The target was the SOS mutagenesis and error-prone repair protein UmuD from Halobacteriovoraceae, or possibly one domain of it: MNIIQVFKPKFNEQQKGLPLYCGELSCGLFGISDDFVESYLSLDELFMRNRESTFFVRASGDSMLPEIKNGDILIVDRSYKVLDQSIVAVFHNGNPLCKKFLQRENHILLRSLNKKYSDIQICDDDELQVFGVVIGVARDFRK

The starting binder was a nanobody of 113 residues: EVQLVESGGGVVQPGGSLRLSCVASRISDSLSIMAWYRQTPGNQRDWLATILLEDITLYADSVKGRFTVSRDNAKNTVYLQMNSLRPEDTALYYCRDNEHEYWGQGTLVTVSS

This is the structural model for those sequences.
Amino acid sequence: MNIIQVFKPKFNEQQKGLPLYCGELSCGLFGISDDFVESYLSLDELFMRNRESTFFVRASGDSMLPEIKNGDILIVDRSYKVLDQSIVAVFHNGNPLCKKFLQRENHILLRSLNKKYSDIQICDDDELQVFGVVIGVARDFRK
Amino acid sequence: EVQLVESGGGVVQPGGSLRLSCVASRISDSLSIMAWYRQTPGNQRDWLATILLEDITLYADSVKGRFTVSRDNAKNTVYLQMNSLRPEDTALYYCRDNEHEYWGQGTLVTVSS
């Protein structure tokens, strides 16, 4: 899956966030009153533990289906240690990609979640640089 | 559509410096991933450097510490500062817009004694 855009998140420090309600949310047209608010939540606070290390990237292609779709915004944090099975944003010979990072005994594999795509084995003459770990996905259904 | 024009190539002695420029013909927010490559006759283009944001740059091992990529968004321009040049740096140098897969025409750098 290709990465076609990189963004720096903007933060609004005056924004309170959205209510987090206690208990189950019932179906139907019933409203939820402020009396049931447990706390307030911002997506920034939920996902972005380090503002300085967090980036948004736009994904393109279908090689990470079904989990990541064309046009998704990936939340990437550069402060996280890359582990086996991590979803990563990487530069492979200058090409910005999103792949699963697989550690093997004597080499690294980059795996697509879409089984139609073959693994990329990282050789000694390859340039591989990890940009960061993908910690989340945001998708806009409105198009 | 984006058209990329490289400039600043020339002939220098070993140990010398050059600064390459890459001007995009159109202002676009899509300049978020810009890269420099080089090519010698009979070989594929080699990646050298990528710039994402002013503070985030990536370099191939062969040029790390000698080359610096930078940008001026007001001028829609990406630069490659090349220091401590060696004869093996002789090549045709290209910039690339990774989002649109556009290439410039290249600028020739010759390092000879």
């Amino acid at each position: 899956m290709n990465i076609i855009q990189v963004f720096k998140p903007k933060f609004n420090e005056q924004q309170k966030g959205l209510p987090l309600y206690c208990g189950e949310l019932s179906c139907g047209l019933f409203g939820i009153s402020d009396d049931f608010v447990e706390s307030y939540l911002s997506l920034d606070e939920l996902f972005m533990r380090n503002r300085e290390s967090t980036f948004f990237v736009r994904a393109s292609g279908d090689s990470m289906l079904p989990e990541i779709k064309n046009g998704d915004i990936l939340i990437v944090d550069r402060s996280y240690k890359v582990l086996d099975q991590s979803i990563v944003a990487v530069f492979h010979n200058g090409n910005p990609l999103c792949k699963k990072f697989l550690q093997r005994e004597n080499h690294i594999l980059l795996r697509s979640l879409n089984k139609k795509y073959s693994d990329i084995q990282i050789c000694d003459d390859d340039e591989l640089q990890v940009f960061g770990v993908v910690i989340g996905v945001a998708r806009d259904f409105r198009k | 559509e984006v058209q990329l024009v490289e400039s600043g190539g020339g002939v220098v002695q070993p140990g010398g410096s050059l600064r390459l420029s890459c001007v995009a013909s159109r202002i676009s927010d899509s300049l978020s991933i810009m890269a420099w490559y080089r090519q010698t006759p009979g070989n594929q283009r080699d990646w050298l450097a990528t710039i994402l944001l002013e503070d985030i740059t990536l370099y191939a091992d062969s040029v790390k510490g000698r080359f610096t990529v930078s940008r001026d968004n007001a001028k829609n321009t990406v630069y490659l500062q090349m220091n401590s040049l060696r004869p093996e740096d002789t090549a045709l140098y290209y910039c690339r817009d990774n989002e649109h897969e556009y290439w410039g025409q290249g600028t020739l750098v010759t390092v000879s004694s």

Let's begin with the site, numbering each chain sequentially. It comprised the target's N-terminal strand, Ile3 to Phe7, the strand residues Phe55, Phe91, Asn95, Pro96 and Glu127, the stretch from Gln129 to Phe131, and the loop residues Lys8, Arg78, Asn93 and Gly94. At the outset, the binder's CDR1 and CDR3 met the N-terminal strand, its CDR2 covered Phe55, Phe91 and Phe131, and its framework reached Asn93 and Glu127.

All structures and effects here came from computation, with no experimental measurement. Each trial was compared with the parent sequence, meaning the best design up to that point. Substitutions were always in the binder.

## Trial 1: positions 58, 99 and 101

We start with leucine 58 to phenylalanine, glutamate 99 to serine and glutamate 101 to asparagine. The variant was expected to be a stronger binder and became the parent sequence. In CDR2, Phe58 kept leucine's contacts with the target's Phe91 and Gln129 and also reached Phe131. In CDR3, Ser99 replaced packing against the target's Ile4 and Gln5 with a hydrogen bond to the Ile4 backbone. Residue 101 had no steady contact either way. Both new interactions looked useful, but their effects could not be separated.

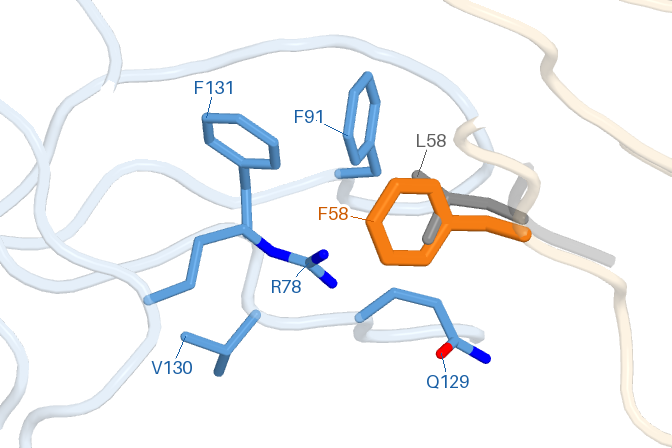
Leucine 58 to phenylalanine, with the old side chain in gray, the new one in orange, and target residues including Phe91, Gln129 and Phe131 in blue. Dashes in these pictures mark polar contacts in a single prediction; only those that persist from model to model count as bonds in the text.

## Trial 2: positions 29 and 53

Aspartate 29 to asparagine, with leucine 53 to tyrosine, was predicted to destabilize the complex. Leu53 had rested against the target's Val6 and Phe55, whereas tyrosine lay against Lys8. Asn29 lost aspartate's faint contact with the target's Gln5. Leaving the hydrophobic pair may have been the greater cost.

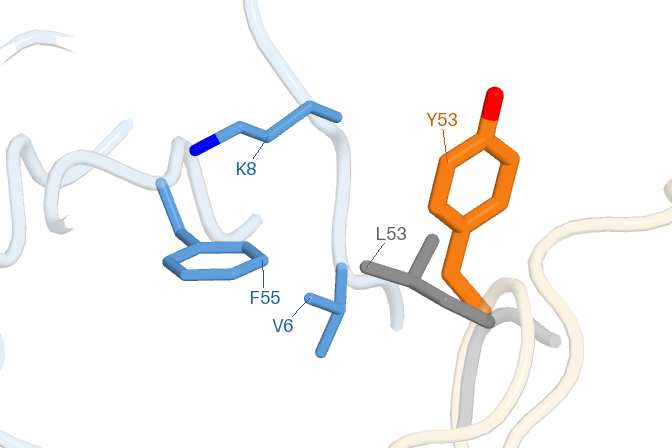
Leucine 53 to tyrosine, beside the target's Val6, Lys8 and Phe55.

## Trial 3: positions 31 and 53

Leucine 31 to asparagine and leucine 53 to valine left predicted stability about the same, and the parent sequence stayed. Val53 preserved the contacts with the target's Val6 and Phe55. In CDR1, Asn31 still met the target's Phe7 and traded packing against Val6 for a hydrogen bond between their backbones. Elsewhere, gains and losses may have cancelled.

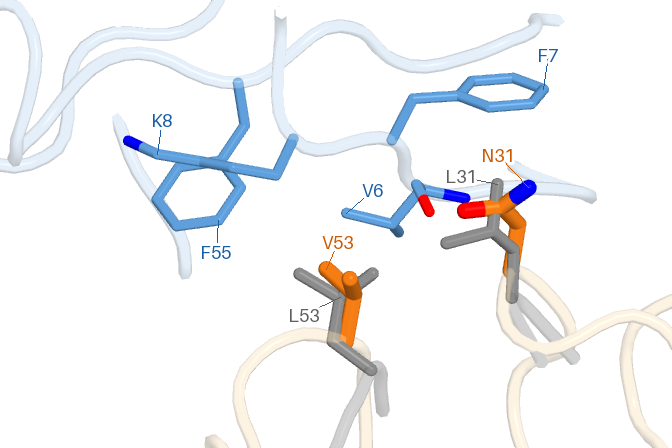
Leucine 53 to valine and leucine 31 to asparagine, near the target's Val6, Phe7 and Phe55.

## Trial 4: position 58

With phenylalanine 58 to histidine, the nanobody was expected to be a much weaker binder. Histidine still touched the target's Phe91 and Gln129, even hydrogen bonding to the latter, but lost Phe131. A smaller, polar ring apparently suited this aromatic patch poorly, despite the added bond.

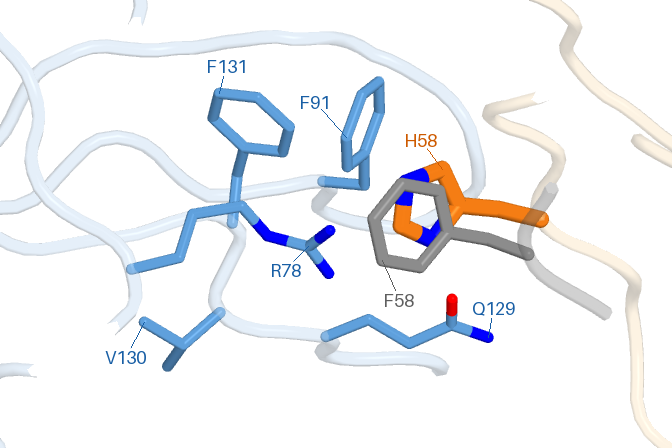
Phenylalanine 58 to histidine, facing the target's Phe91, Gln129 and Phe131.

## Trial 5: positions 33 and 56

Next came isoleucine 33 to tryptophan and isoleucine 56 to valine, which were predicted to destabilize the complex severely. Trp33 kept the target's Ile3, Val6 and Pro96 and added Ile4, Gln5 and Phe91. Val56 only grazed the target's Phe55 and Arg78, where isoleucine had sat against Phe55 and Phe131. Crowding at 33, lost packing at 56, or both could have been responsible.

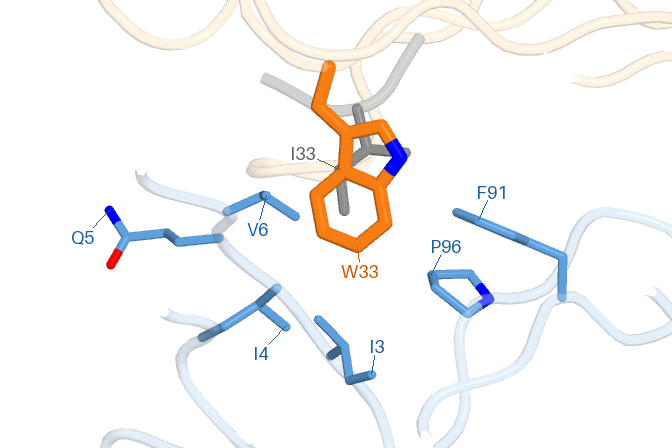
Isoleucine 33 to tryptophan, among the target's Ile3 to Val6, Phe91 and Pro96.

## Trial 6: positions 31 and 98

Leucine 31 to asparagine returned, now with asparagine 98 to alanine. The pair was predicted to stabilize the complex and was carried forward. Leu31 had simply lain against the target's Val6 and Phe7. Asn31 met Gln5 and Phe7 and bonded to the Val6 backbone through both its backbone and side chain, as suits an exposed strand edge. Ala98 retained the contact with the target's Pro96, and the binder's Tyr37 gained a hydrogen bond to the target's Asn93 backbone. Neither substitution was tested alone.

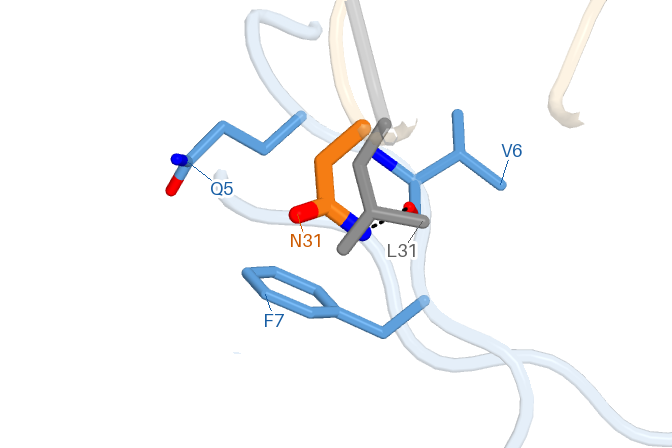
Leucine 31 to asparagine, alongside the target's Gln5, Val6 and Phe7.

## Trial 7: positions 52 and 99

Combining leucine 52 to histidine with serine 99 to asparagine gave what was expected to be a far weaker binder. Leu52 had nestled among the target's Val6, Phe91 and Phe131, and Ser99 had bonded to the Ile4 backbone. The variant could not be placed reliably on the target, so its contacts were unknown. A polar ring in that hydrophobic cluster was one plausible cause.

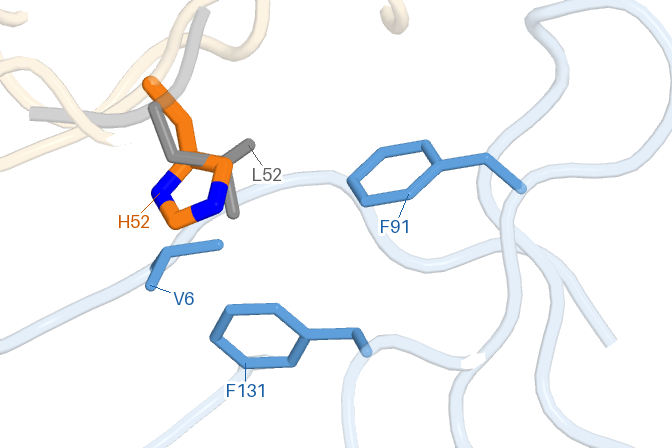
Leucine 52 to histidine, with the target's Val6, Phe91 and Phe131.

## Trial 8: position 58

Phenylalanine 58 to isoleucine was predicted to destabilize the complex. Isoleucine maintained contact with the target's Phe91 and Gln129 but fell short of Phe131. Being hydrophobic was apparently not enough without the ring's reach.

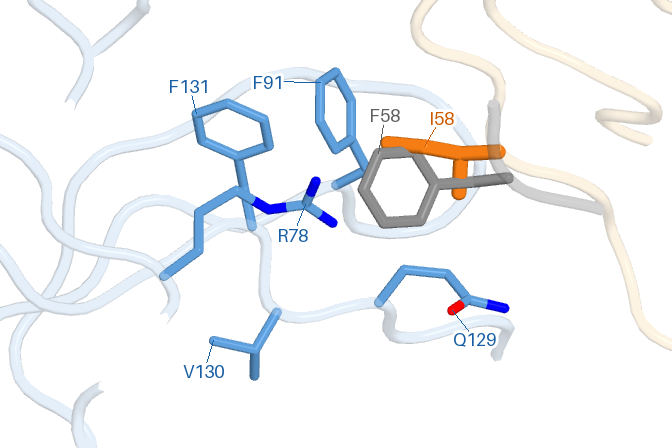
Phenylalanine 58 to isoleucine, opposite the target's Phe91, Gln129 and Phe131.

## Trial 9: position 52

Changing leucine 52 to isoleucine made no appreciable difference to predicted binding, so leucine stayed. Both isomers touched the target's Val6, Phe91 and Phe131, suggesting that this cluster tolerated a different branching pattern.

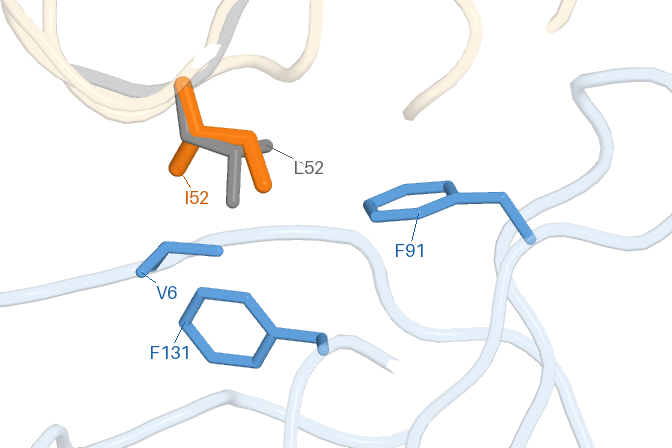
Leucine 52 to isoleucine, amid the target's Val6, Phe91 and Phe131.

## Trial 10: position 59

After tyrosine 59 to histidine, the complex was predicted to be about as stable as before, and the parent sequence was kept. Tyr59 had used its backbone to hydrogen bond with the target's Gln129, while His59 only brushed that residue. This position seemed to contribute little.

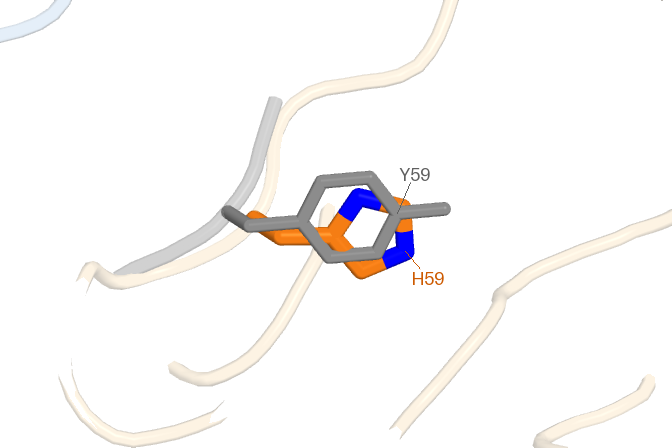
Tyrosine 59 to histidine, with no target residue near enough to be drawn.

## Trial 11: positions 58 and 98

Phenylalanine 58 to tyrosine and alanine 98 to glycine were together predicted to destabilize the complex greatly. Tyr58 kept the target's Phe91 and Gln129 and hydrogen bonded to Arg78, but lost Phe131. Gly98, lacking alanine's methyl group, left the target's Pro96 and only skimmed Ile4. Either loss of nonpolar contact could have outweighed the new bond.

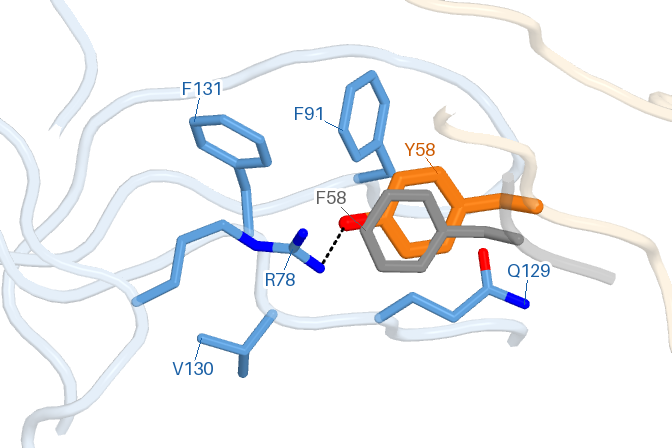
Phenylalanine 58 to tyrosine, near the target's Arg78, Phe91, Gln129 and Phe131.

## Trial 12: positions 56 and 58

The variant with isoleucine 56 to threonine and phenylalanine 58 to tryptophan was expected to be a much weaker binder. Trp58 retained all of phenylalanine's partners, but the smaller, polar Thr56 gave up the target's Phe55 and Phe131 for a marginal contact with Arg78. That echoed Val56, although tryptophan's bulk may also have mattered, since the binder's Tyr59 lost its bond to the target's Gln129.

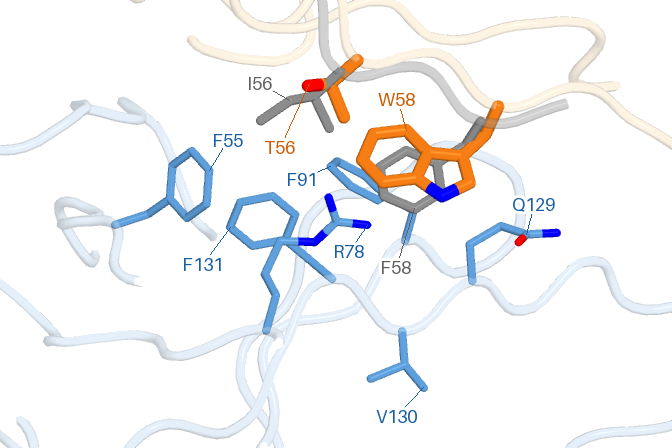
Phenylalanine 58 to tryptophan and isoleucine 56 to threonine, with the target's Phe55, Arg78, Phe91 and Phe131.

## Trial 13: positions 33 and 99

For isoleucine 33 to histidine with serine 99 to threonine, the prediction was a large destabilization. The residues' own contacts did not explain it: His33 still met the target's Ile3, Val6, Phe91 and Pro96, and Thr99 still bonded to the Ile4 backbone. However, the binder's Asn31 lost its bonds to Val6, and its Ala98 left Pro96. Added polarity or bulk may have unsettled these neighbours.

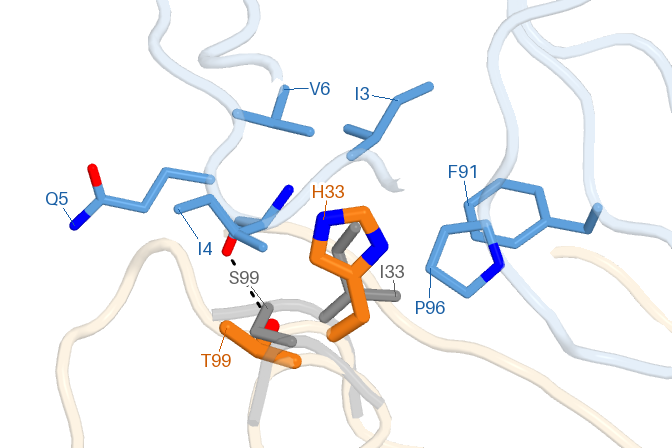
Isoleucine 33 to histidine and serine 99 to threonine, near the target's Ile3, Ile4, Val6, Phe91 and Pro96.

## Trial 14: positions 58 and 96

Phenylalanine 58 to leucine, paired with arginine 96 to glutamate, yielded an expected weaker binder. Leu58 held only the target's Phe91, losing Gln129 and Phe131. The charge reversal in CDR3 removed Arg96's hydrogen bond to the target's Asn95 and left no steady contact. Both losses may have contributed.

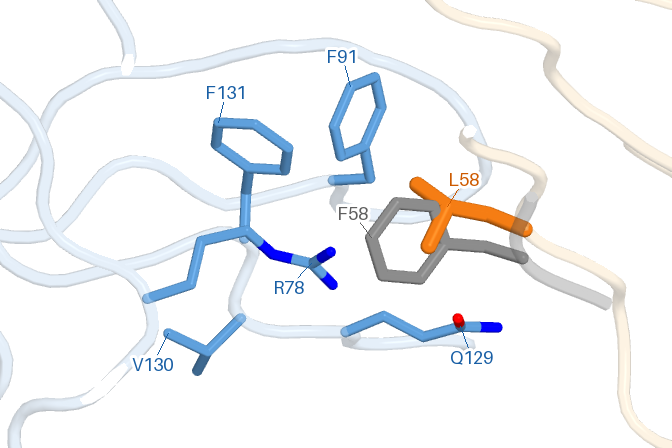
Phenylalanine 58 to leucine, beside the target's Phe91, Gln129 and Phe131.

## Trial 15: positions 29 and 58

Aspartate 29 to glutamine and phenylalanine 58 to threonine were predicted to destabilize the complex considerably. Gln29 lost the light contact with the target's Gln5. Thr58 touched the target's Phe91 and hydrogen bonded to Gln129, but missed Phe131. The binder's Asn31 also lost its bonds to Val6. As with histidine, a polar contact at 58 seemed a poor exchange for the phenyl ring.

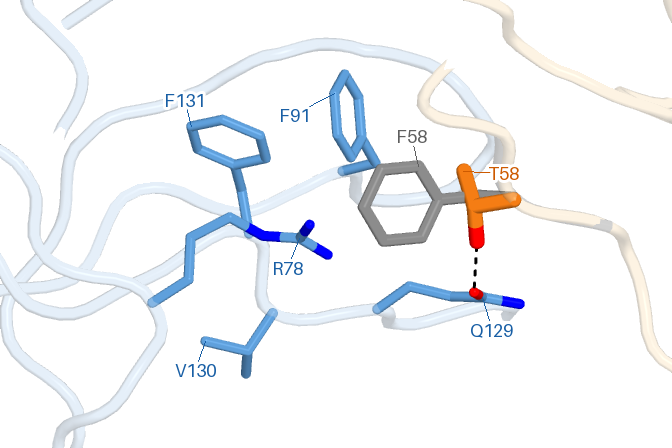
Phenylalanine 58 to threonine, facing the target's Phe91, Gln129 and Phe131.

## Trial 16: positions 29 and 58

Here aspartate 29 to asparagine accompanied phenylalanine 58 to histidine, and the result was expected to be a far weaker binder. Asn29 drifted from the target's Gln5, while His58 again gained a bond to Gln129 and lost Phe131. Histidine alone had been similarly costly in trial 4, making it the likelier cause.

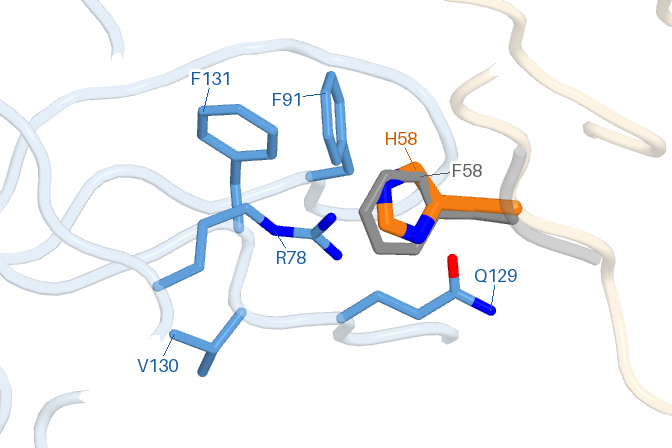
Phenylalanine 58 to histidine, shown with the target's Phe91, Gln129 and Phe131.

## Trial 17: position 52

Leucine 52 to valine was predicted to stabilize the complex, and this variant became the parent sequence. Valine touched the same target residues, Val6, Phe91 and Phe131, so the contacts did not explain the gain. Since isoleucine had made no difference, smaller size, more than branching, may have eased the fit.

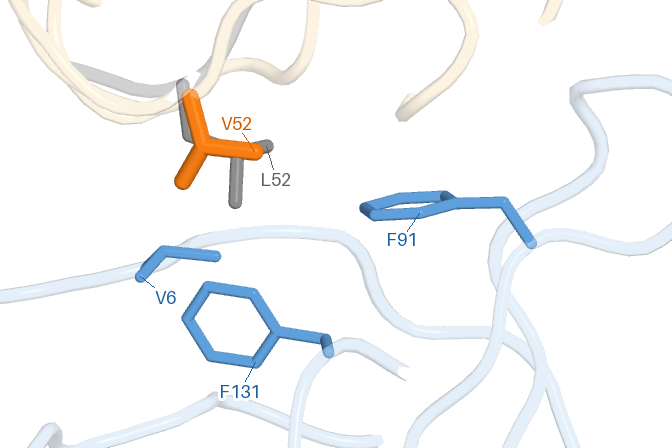
Leucine 52 to valine, among the target's Val6, Phe91 and Phe131.

## Trial 18: position 58

With phenylalanine 58 to methionine, the design was expected to be a weaker binder. The flexible side chain met the target's Phe91 and Gln129 but, like isoleucine, missed Phe131. The binder's Asp61 also came close to the target's Glu127, a potentially repulsive pairing.

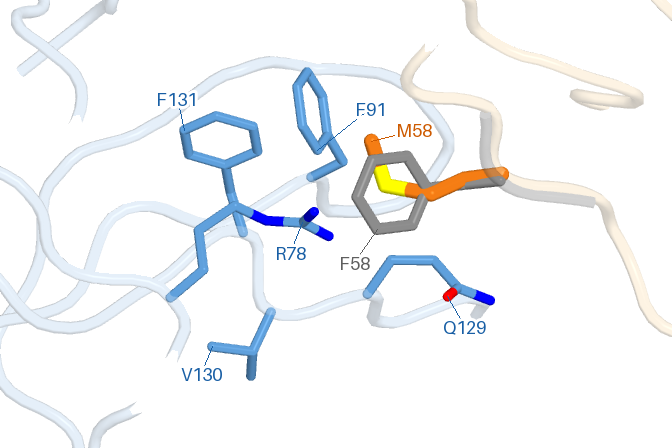
Phenylalanine 58 to methionine, opposite the target's Phe91, Gln129 and Phe131.

## The overall design and the target's preferences

The best design came from trial 17 and carried Asn31, Val52, Phe58, Ala98, Ser99 and Asn101. It had a confidently modelled interface and was expected to be a much stronger binder than the starting nanobody.

Its sequence was: EVQLVESGGGVVQPGGSLRLSCVASRISDSNSIMAWYRQTPGNQRDWLATIVLEDITFYADSVKGRFTVSRDNAKNTVYLQMNSLRPEDTALYYCRDASHNYWGQGTLVTVSS

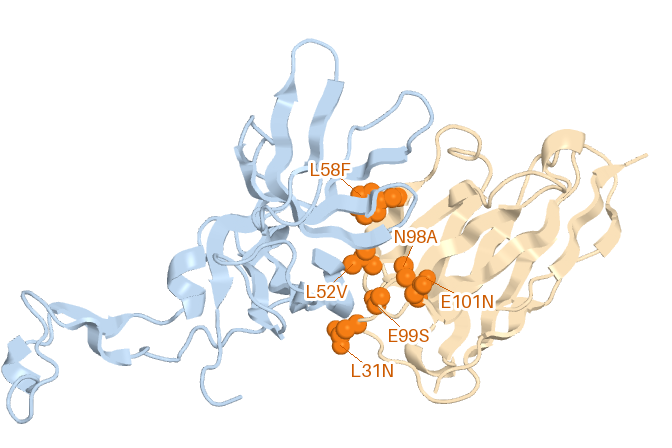
The whole final complex, with the target in pale blue, the binder in pale orange and the side chains that differ from the start as orange spheres.

So what did this target want? Above all, the predictions favored well-fitted hydrophobic side chains over its Val6, Phe55, Phe91 and Phe131. The clearest choices in the binder were phenylalanine at 58 and a compact valine at 52. Trials with combined substitutions also supported keeping isoleucine at 33 and 56, and leucine or valine at 53.

Around that core, the favored designs used small polar residues to engage the target's backbone, with Asn31 at Val6 and Ser99 at Ile4. They also placed Ala98 against the target's Pro96 and kept Arg96 bonded to its Asn95.

The predictions argued against polar residues in the hydrophobic core, a smaller residue at 56, a ring at 33, and trading contact with the target's Phe131 for a hydrogen bond to Gln129 or Arg78.